Engineer: This site asks a binder to satisfy a cluster of acidic side chains while also covering an aromatic, oily patch with basic residues nearby. The target is a putative PIN family toxin from a Povalibacter toxin-antitoxin system, and the binder is a 68-residue helical miniprotein.

The target sequence is MNAILPRLVLDTNVVLDCLVFRDPATRDLMTAIEARQVQVIVHQLAIDELERVLTYSQFRLAADAQRLVLDRYLAAATQMEMPTGFSREALLLPPGFPPCRDTDDEPFLALAYHARADGLVTKDKAVLKLRRKAMKFGVRILASYEHFDTPAPPPGNRPPHLRR

The starting binder is MEIEMNPENIYIDIRFMRRYLRRQLDDSEDGERRARLRAMIRKLRRLRDAMPDMSVEDAYAYLEEIMQ

In silico complex, binder last:
């Protein structure tokens, strides 16, 4: 498997839309993940957040359903390999990166930056407002799954899901 | 309780819930619901900022009150 695939970071709400709420707007994203047309990049912080959030009573998930969702997420995910010692402190945004109105949004932006992800998928309008400025740092912020303009893969090995 | 509360869990809870409620606020057109969501988001920010001066138990009790 030598194809170059788009690498996406998904905020936790997008993951819930896909795997818990089954929002029709996320069906194409989930199909692309299952067909291995994209990689979902994760960090332990994102995994911990999803695991915690799945326990919330308003989602009405029994323990076995929580485990199933987490297992599907992890099966689709490529955990970011970072240098030894990456911690919450190491997931800081670089100097000059546009400030979020709310610092609680920064972990997923930092993950996308440090992972050199092709996109961060989020429906949070406060994060989406940063997209032009974030692009200057190589961070593309997306409201929905879209096929990307990516560098062409090596000859004779173009992934079909990038043909848009 | 046999399951220990992880102090970091409440920061996760506040962080996620503020994003979750902002998503709902962005999607809502009902003025009463919007006002309620804004108040919840504001209270969660104030709770986060007060956390260094609170016990974990008190913080969780207030979080539950906000979310009811």
């Amino acid at each position: 498997m030598n194809a170059i695939l788009p690498r996406l970071v998904l905020d936790t709400n997008v993951v819930l839309d896909c795997l818990v709420f089954r929002d029709p707007a996320t069906r194409d994203l989930m199909t692309a993940i299952e067909a291995r047309q994209v990689q979902v990049i994760v960090h332990q912080l994102a995994i911990d957040e999803l695991e915690r959030v799945l326990t919330y009573s308003q989602f009405r998930l029994a323990a076995d359903a929580q485990r199933l969702v987490l297992d599907r997420y992890l099966a689709a995910a490529t955990q970011m390999e970072m240098p030894t010692g990456f911690s919450r402190e190491a997931l800081l945004l670089p100097p000059g990166f546009p400030p979020c109105r709310d610092t609680d949004d920064e972990p997923f932006l930092a993950l996308a930056y440090h992972a050199r992800a092709d996109g961060l998928v989020t429906k949070d309008k406060a994060v989406l407002k940063l997209r032009r400025k974030a692009m200057k740092f190589g961070v593309r912020i997306l409201a929905s799954y879209e096929h990307f303009d990516t560098p062409a893969p090596p000859p004779g090995n173009r992934p079909p899901h990038l043909r848009r | 309780m046999e399951i220990e509360m992880n102090p970091e869990n409440i920061y996760i809870d506040i962080r996620f819930m503020r994003r979750y409620l902002r998503r709902q606020l962005d999607d809502s057109e009902d003025g009463e619901r919007r006002a309620r969501l804004r108040a919840m988001i504001r209270k969660l920010r104030r709770l986060r900022d007060a956390m260094p001066d609170m016990s974990v138990e008190d913080a969780y009790a207030y979080l539950e009150e906000i979310m009811q």

How do they meet?

Analyst: All structures and changes in binding here are predictions, not measurements. The binder's first helix makes most of the contacts. Its Phe16 sits among target Leu16, Val53, Tyr56 and Phe59, and its Asp13 pairs with target Arg52. Several binder arginines, including Arg48 on the second helix, face the acidic residues. Every swap is in the binder, and each mutant is compared with the parent, the best design so far.

Engineer: Is Arg23Asp harmful or helpful to the complex?

Analyst: Neither; it is predicted to be roughly neutral. On the first helix, Arg23 forms a salt bridge with target Asp17 but lies near the like charge of target Lys123. Aspartate makes no lasting contact, so losing an attraction and a repulsion together may even out. The parent stays.

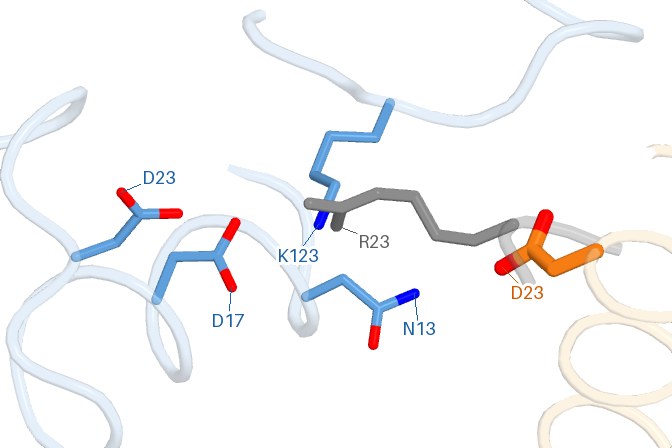
Arg23Asp near target Asp17 and Lys123, with the old side chain gray, the new one orange and target residues blue. The close-ups each come from a single predicted structure, whose polar contacts are dashed; the text follows the consensus of the predictions, so the two can differ.

Engineer: Would a mutant with Glu8Gln, Asp13Asn and Arg22His bind more weakly than the parent, or more strongly?

Analyst: Far more weakly, by prediction. In the parent, these first-helix residues all form salt bridges: Glu8 with target Arg88, Asp13 with target Arg52, and Arg22 with target Asp102, Asp105 and Asp124. The mutant cannot be placed reliably on the target. Lost charge pairing is a plausible cause, though no single swap can be blamed.

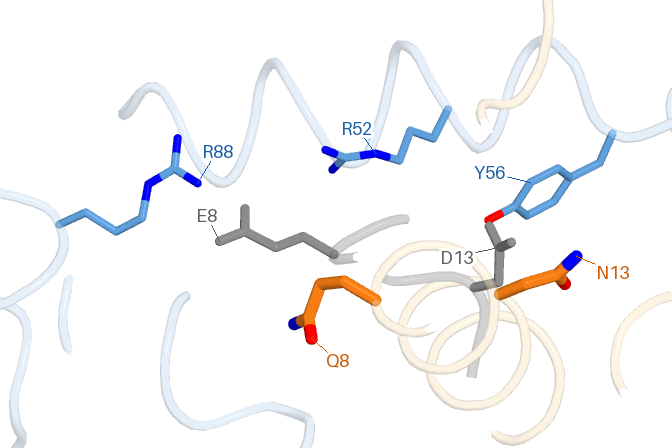
Asp13Asn and Glu8Gln with target Arg52, Tyr56 and Arg88.

Engineer: With Glu29Asp and Ala50Gly, does the binder hold more tightly?

Analyst: No, it is expected to hold about as tightly. Position 29 is in a loop and position 50 in the second helix, and neither engages the target before or after. A new salt bridge from binder Glu4 to target Arg52 brings no evident gain.

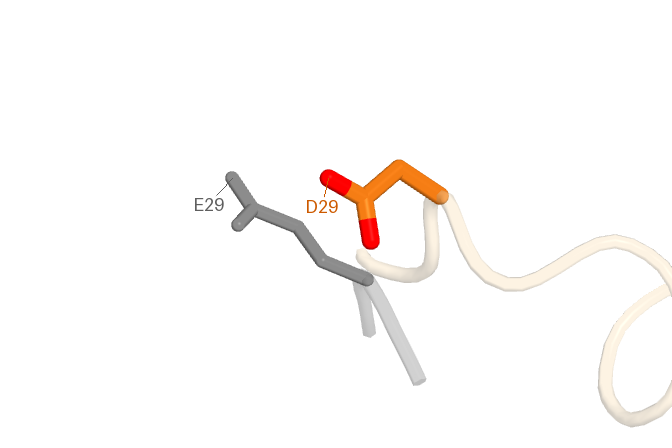
Glu29Asp, with no target residue close enough to draw.

Engineer: Any binding penalty from Met17Tyr, Ser28Thr and Met51Glu?

Analyst: Yes, a predicted penalty. On the first helix, Tyr17 keeps methionine's contact with target Tyr56 and adds a hydrogen bond to target Gln58. Loop position 28 and second-helix position 51 stay off the target. However, binder Phe16 loses target Thr12 and Asn13, and binder Arg19 loses target Phe108, which may outweigh the new bond.

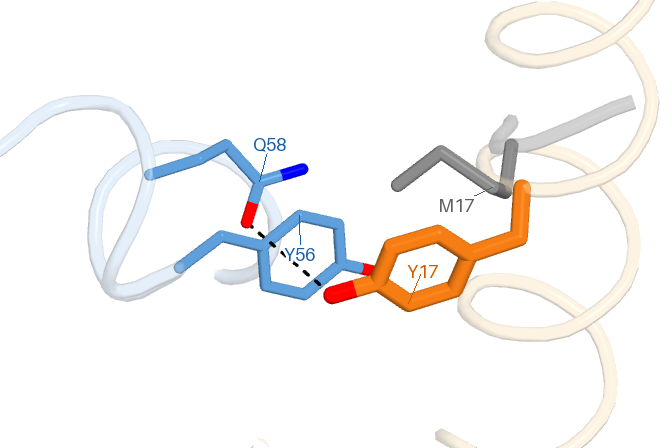
Met17Tyr with target Tyr56 and Gln58.

Engineer: Give me a call on Met17His with Arg19Tyr: keep, cut, or indifferent?

Analyst: Indifferent; computed binding is flat, so the parent stays. His17 only grazes target Gln58. Further along that helix, Tyr19 gives up arginine's salt bridge to target Glu49, but lies against target Asn13, Leu16 and Phe21 and hydrogen-bonds to target Asp17. The binder shifts, apparently trading one set of contacts for a comparable one.

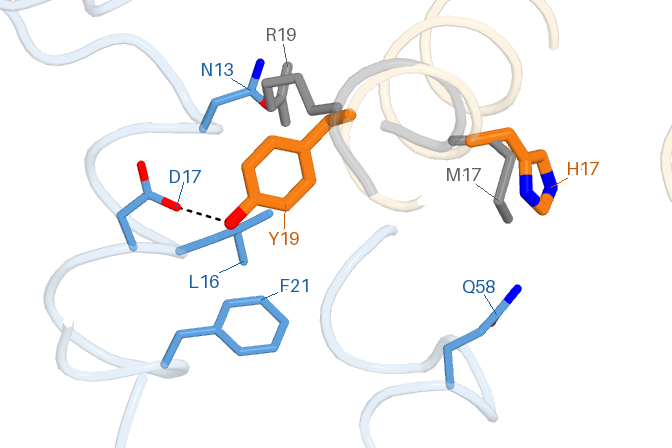
Arg19Tyr and Met17His with target Asn13, Asp17, Phe21 and Gln58, the old binder overlaid on the new pose.

Engineer: Are Asp13Phe, Arg15His and Asp26Trp together harmful or helpful?

Analyst: Very harmful, in the prediction. These first-helix swaps remove the Asp13 side chain that holds target Arg52 and Tyr56, the Arg15 that pairs with target Glu49, and the Asp26 that rests on target Lys125. No dependable bound arrangement emerges, so I can only suspect lost charges and added bulk.

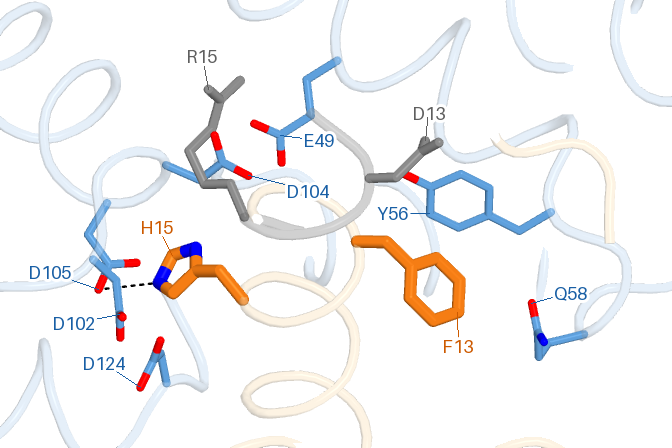
Arg15His and Asp13Phe with target Glu49, Tyr56, Gln58 and Asp104.

Engineer: Would Tyr20Trp make binding weaker or stronger?

Analyst: Stronger, the prediction says. On the first helix, Tyr20 touches target Phe59, while tryptophan keeps that contact and also reaches target Phe21. Its larger ring system probably covers more of the aromatic patch. This mutant becomes the parent.

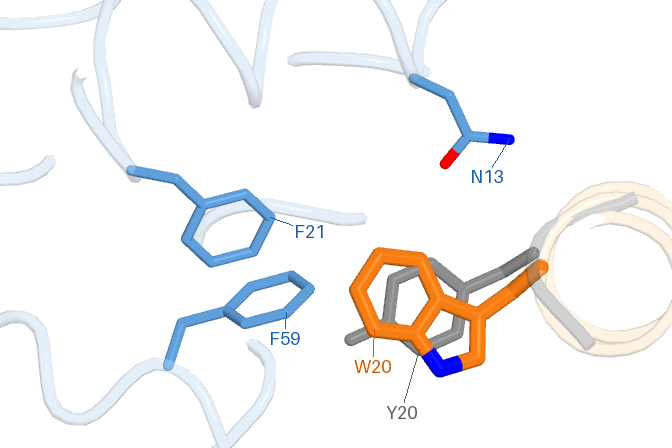
Tyr20Trp with target Asn13, Phe21 and Phe59.

Engineer: Does a mutant with Phe16Ser, Arg19Tyr and Trp20Glu bind more tightly than that parent?

Analyst: No, less tightly, as modelled. Ser16 retains only target Tyr56 from the pocket phenylalanine fills, and Glu20 loses both target phenylalanines. Tyr19 exchanges target Glu49 and Phe108 for target Asn13 and Asp124, and the binder shifts. Putting polar groups where rings cover an oily surface is a likely cost, though the swaps aren't separated.

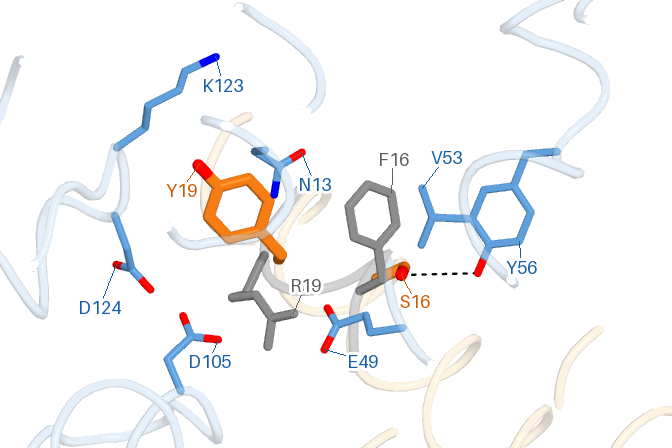
Phe16Ser and Arg19Tyr with target Asn13, Glu49, Val53, Tyr56 and Asp124.

Engineer: Any penalty from Arg23Val with Glu64Gln?

Analyst: None; it's a predicted bonus, and both swaps enter the parent. Val23 gives up the salt bridge to target Asp17 but nestles against target Lys123, replacing a like-charge encounter. That packing might explain why this mutant gains where Arg23Asp doesn't. Position 64, on the third helix, has no stable target contact, but its contribution can't be excluded.

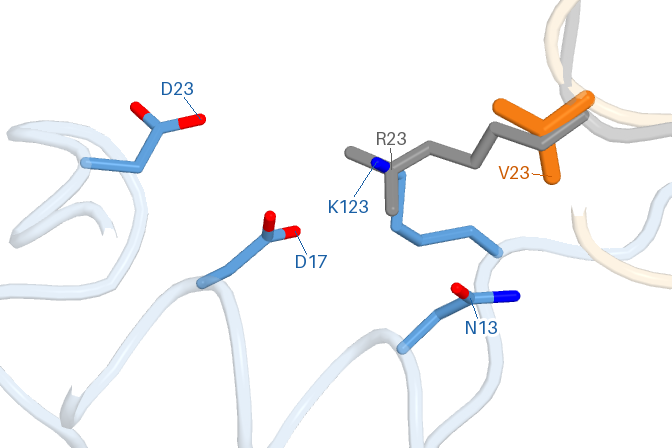
Arg23Val with target Asn13, Asp17 and Lys123.

Engineer: Your call on Ser28Thr alone: keep, cut, or indifferent?

Analyst: Indifferent; predicted binding is level. Neither side chain engages the target from this loop, so the extra methyl group seems to have nothing to cover. Serine stays.

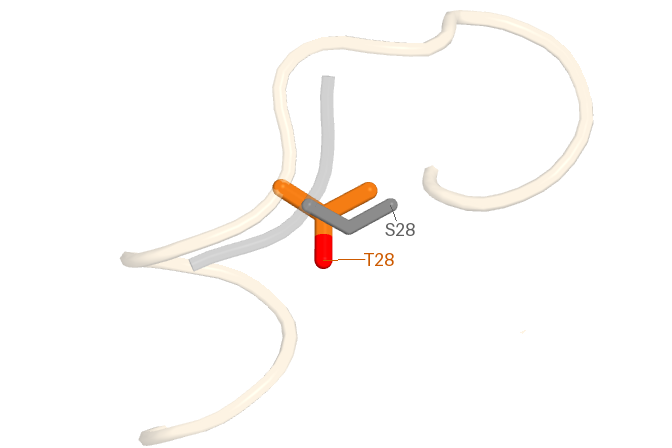
Ser28Thr, with no target residue near enough to show.

Engineer: Do Glu8Gly, Asn9Gln and Arg48Thr harm the complex or help it?

Analyst: They are predicted to harm it. Glu8 has no steady partner in this parent, nor does glycine, and Gln9 adds a hydrogen bond to target Arg52. Thr48 loses arginine's salt bridges to target Asp102 and Asp104, while binder Arg18 and Arg22 each lose a bridge too. The looser hold on the acidic cluster probably outweighs new contacts near the binder's N-terminus.

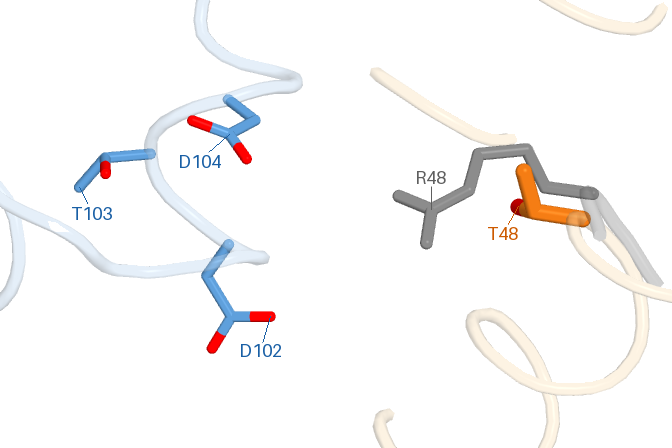
Arg48Thr with target Asp102, Thr103 and Asp104.

Engineer: Would the Asp13Tyr, Phe16Ile and Trp20Leu mutant be a weaker binder or a stronger one?

Analyst: Much weaker, as computed. Tyr13 touches target Tyr56 and hydrogen-bonds to target Gln58, but the salt bridge to target Arg52 is gone. Ile16 occupies much the same pocket as phenylalanine, and Leu20 still reaches target Phe21. The lost charge and smaller nonpolar surfaces may both matter, though the contacts don't fully explain so large a drop.

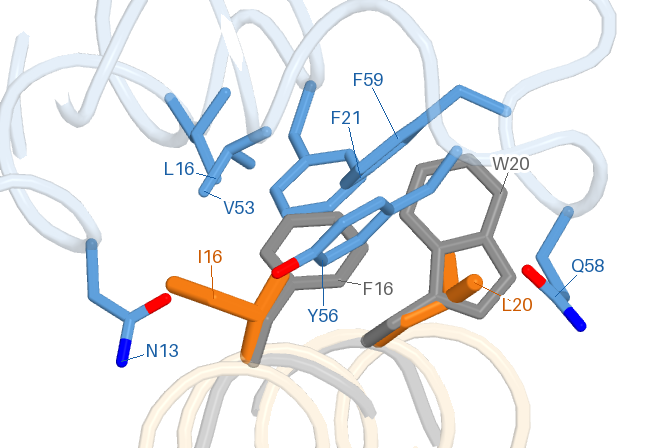
Phe16Ile and Trp20Leu with target Leu16, Phe21, Tyr56 and Phe59, the old binder overlaid on the new pose.

Engineer: Do Asn9Ala and Met17Tyr give tighter binding than the parent's?

Analyst: No, predicted binding is about equally tight. Ala9 only brushes target Arg52, which asparagine leans on. Tyr17 makes fuller contact with target Tyr56 than methionine does here, but binder Trp20 loses target Phe21. The gains and losses may cancel, and neither swap is kept.

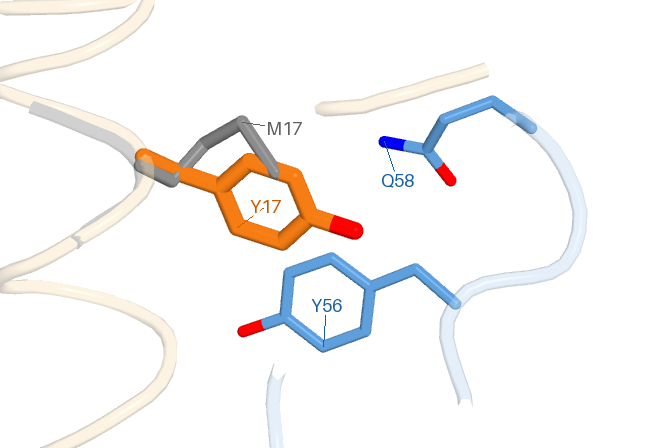
Met17Tyr beside target Tyr56 and Gln58.

Engineer: Is there a binding penalty from Ile14Gln, Arg19Met and Asp26Ser?

Analyst: None; the prediction is a bonus, and all three first-helix swaps join the parent. Gln14 hydrogen-bonds to target Asp104, which isoleucine hardly reaches. Met19 leaves target Glu49 and Phe108 to lie against target Asn13 and Asp124, and Ser26 keeps the contact with target Lys125. Binder Arg15 and Arg18 also gain salt bridges to target Asp105. A better fit around the acidic cluster may be the reason, but the credit belongs to the set.

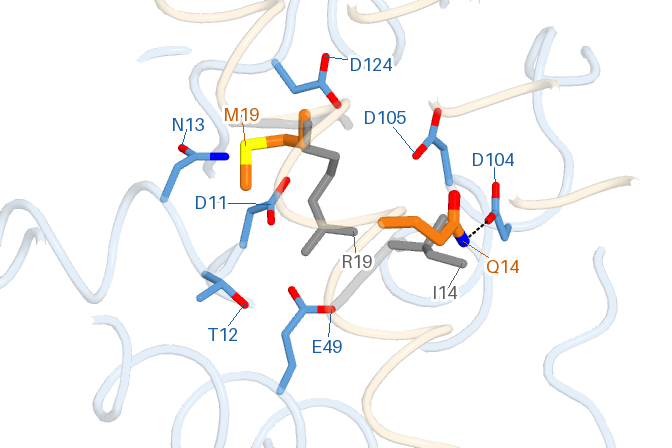
Arg19Met and Ile14Gln with target Asn13, Glu49, Asp104, Asp105 and Asp124.

Engineer: Keep, cut, or indifferent on Met17Tyr with Trp20Tyr?

Analyst: Cut; modelled binding worsens. Tyr17 adds a hydrogen bond to target Gln58. But where Trp20 covers target Asn13, Leu16 and Phe21, tyrosine merely skims target Asn13 and Gln58, and binder Met19 loses target Asn13. This fits the earlier preference for tryptophan, although Tyr17 may share the cost.

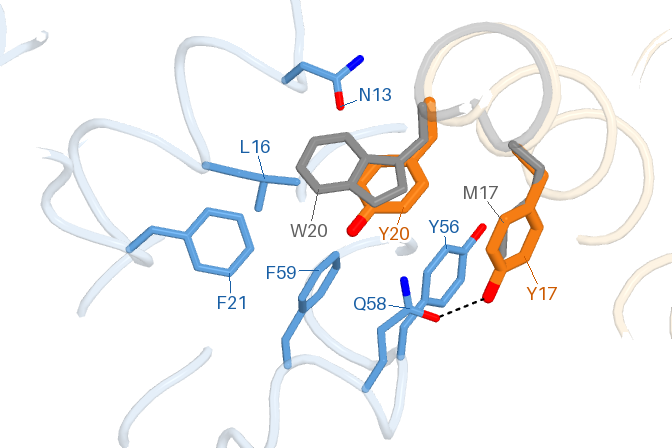
Trp20Tyr and Met17Tyr with target Asn13, Leu16, Phe21, Tyr56 and Gln58.

Engineer: Is Val23Tyr harmful or helpful?

Analyst: Harmful, by prediction. Tyrosine keeps valine's contact with target Lys123 and even adds a hydrogen bond to it, but binder Phe16 loses target Phe59. The bulky ring may disturb how the helix sits, and a hydrogen bond competing with water often repays little.

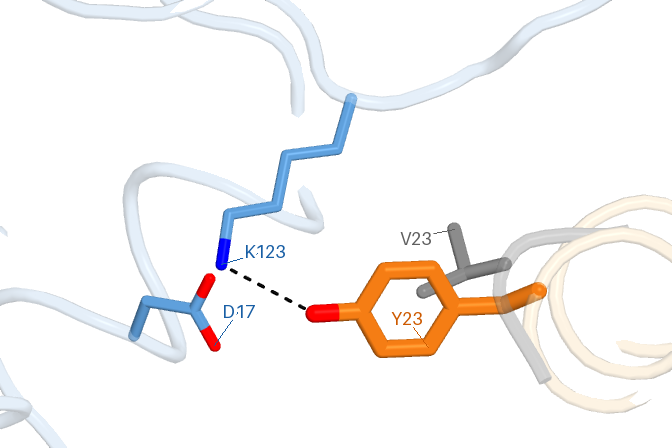
Val23Tyr with target Asp17 and Lys123.

Engineer: Would Asp13Phe with Gln14Asn bind more weakly or more strongly?

Analyst: More weakly is the expectation. Phe13 still touches target Tyr56 and hydrogen-bonds to it through the backbone, but cannot form the salt bridge to target Arg52. Asn14, one methylene shorter than glutamine, loses target Asp104. Binder Asn9 and Tyr11 pick up hydrogen bonds to those two partners, apparently without making up the loss.

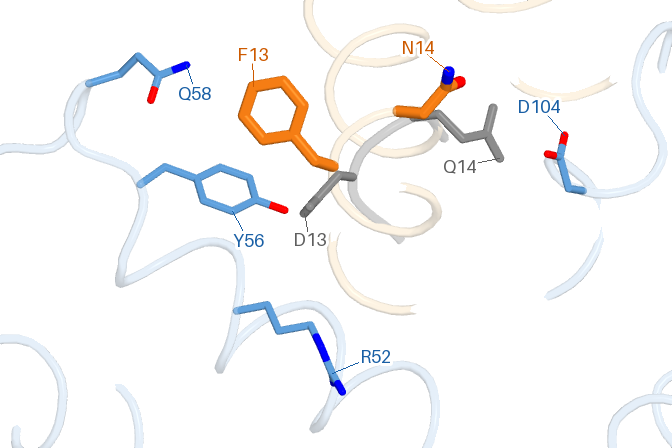
Asp13Phe and Gln14Asn with target Arg52, Tyr56, Gln58 and Asp104.

Engineer: Which design comes out best overall?

Analyst: The one carrying Ile14Gln, Arg19Met, Tyr20Trp, Arg23Val, Asp26Ser and Glu64Gln. It is predicted to bind far better than the starting design, with a confidently modelled interface.

Its sequence is MEIEMNPENIYIDQRFMRMWLRVQLSDSEDGERRARLRAMIRKLRRLRDAMPDMSVEDAYAYLQEIMQ

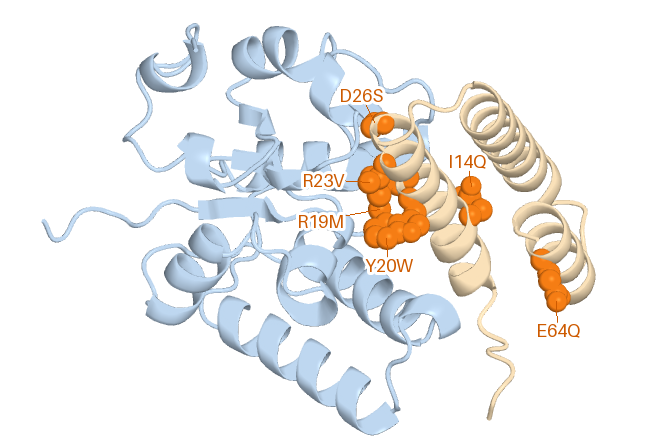
The whole final complex, with the target pale blue, the binder pale orange and side chains that differ from the start as orange spheres.

Engineer: What does this target want from a binder?

Analyst: The predictions favor a helix that matches both the charged and the oily surfaces. Binder Arg15, Arg18 and Arg22, supported by Arg45 and Arg48 on the second helix, pair with the acidic cluster around target Asp102, Asp104 and Asp105. Binder Gln14 has the reach to add a hydrogen bond there. Binder Asp13 supplies the opposite charge for target Arg52. Every mutant replacing it fares worse, although each carries other swaps.

On the oily patch, they favor large aromatic side chains: binder Phe16 against target Leu16, Val53, Tyr56 and Phe59, and binder Trp20 reaching target Phe21. Tryptophan there is the only gain traced to a single swap. The best design also has uncharged methionine at binder position 19 and compact valine at 23, each adopted alongside other swaps, so not every salt bridge needs preserving.

They argue against stripping the charges at binder positions 13, 15, 22 and 48, shrinking the rings at 16 and 20 or making those positions polar, and putting tyrosine in place of Val23. An added hydrogen bond is not enough to favor a swap when packing or charge pairing is lost elsewhere.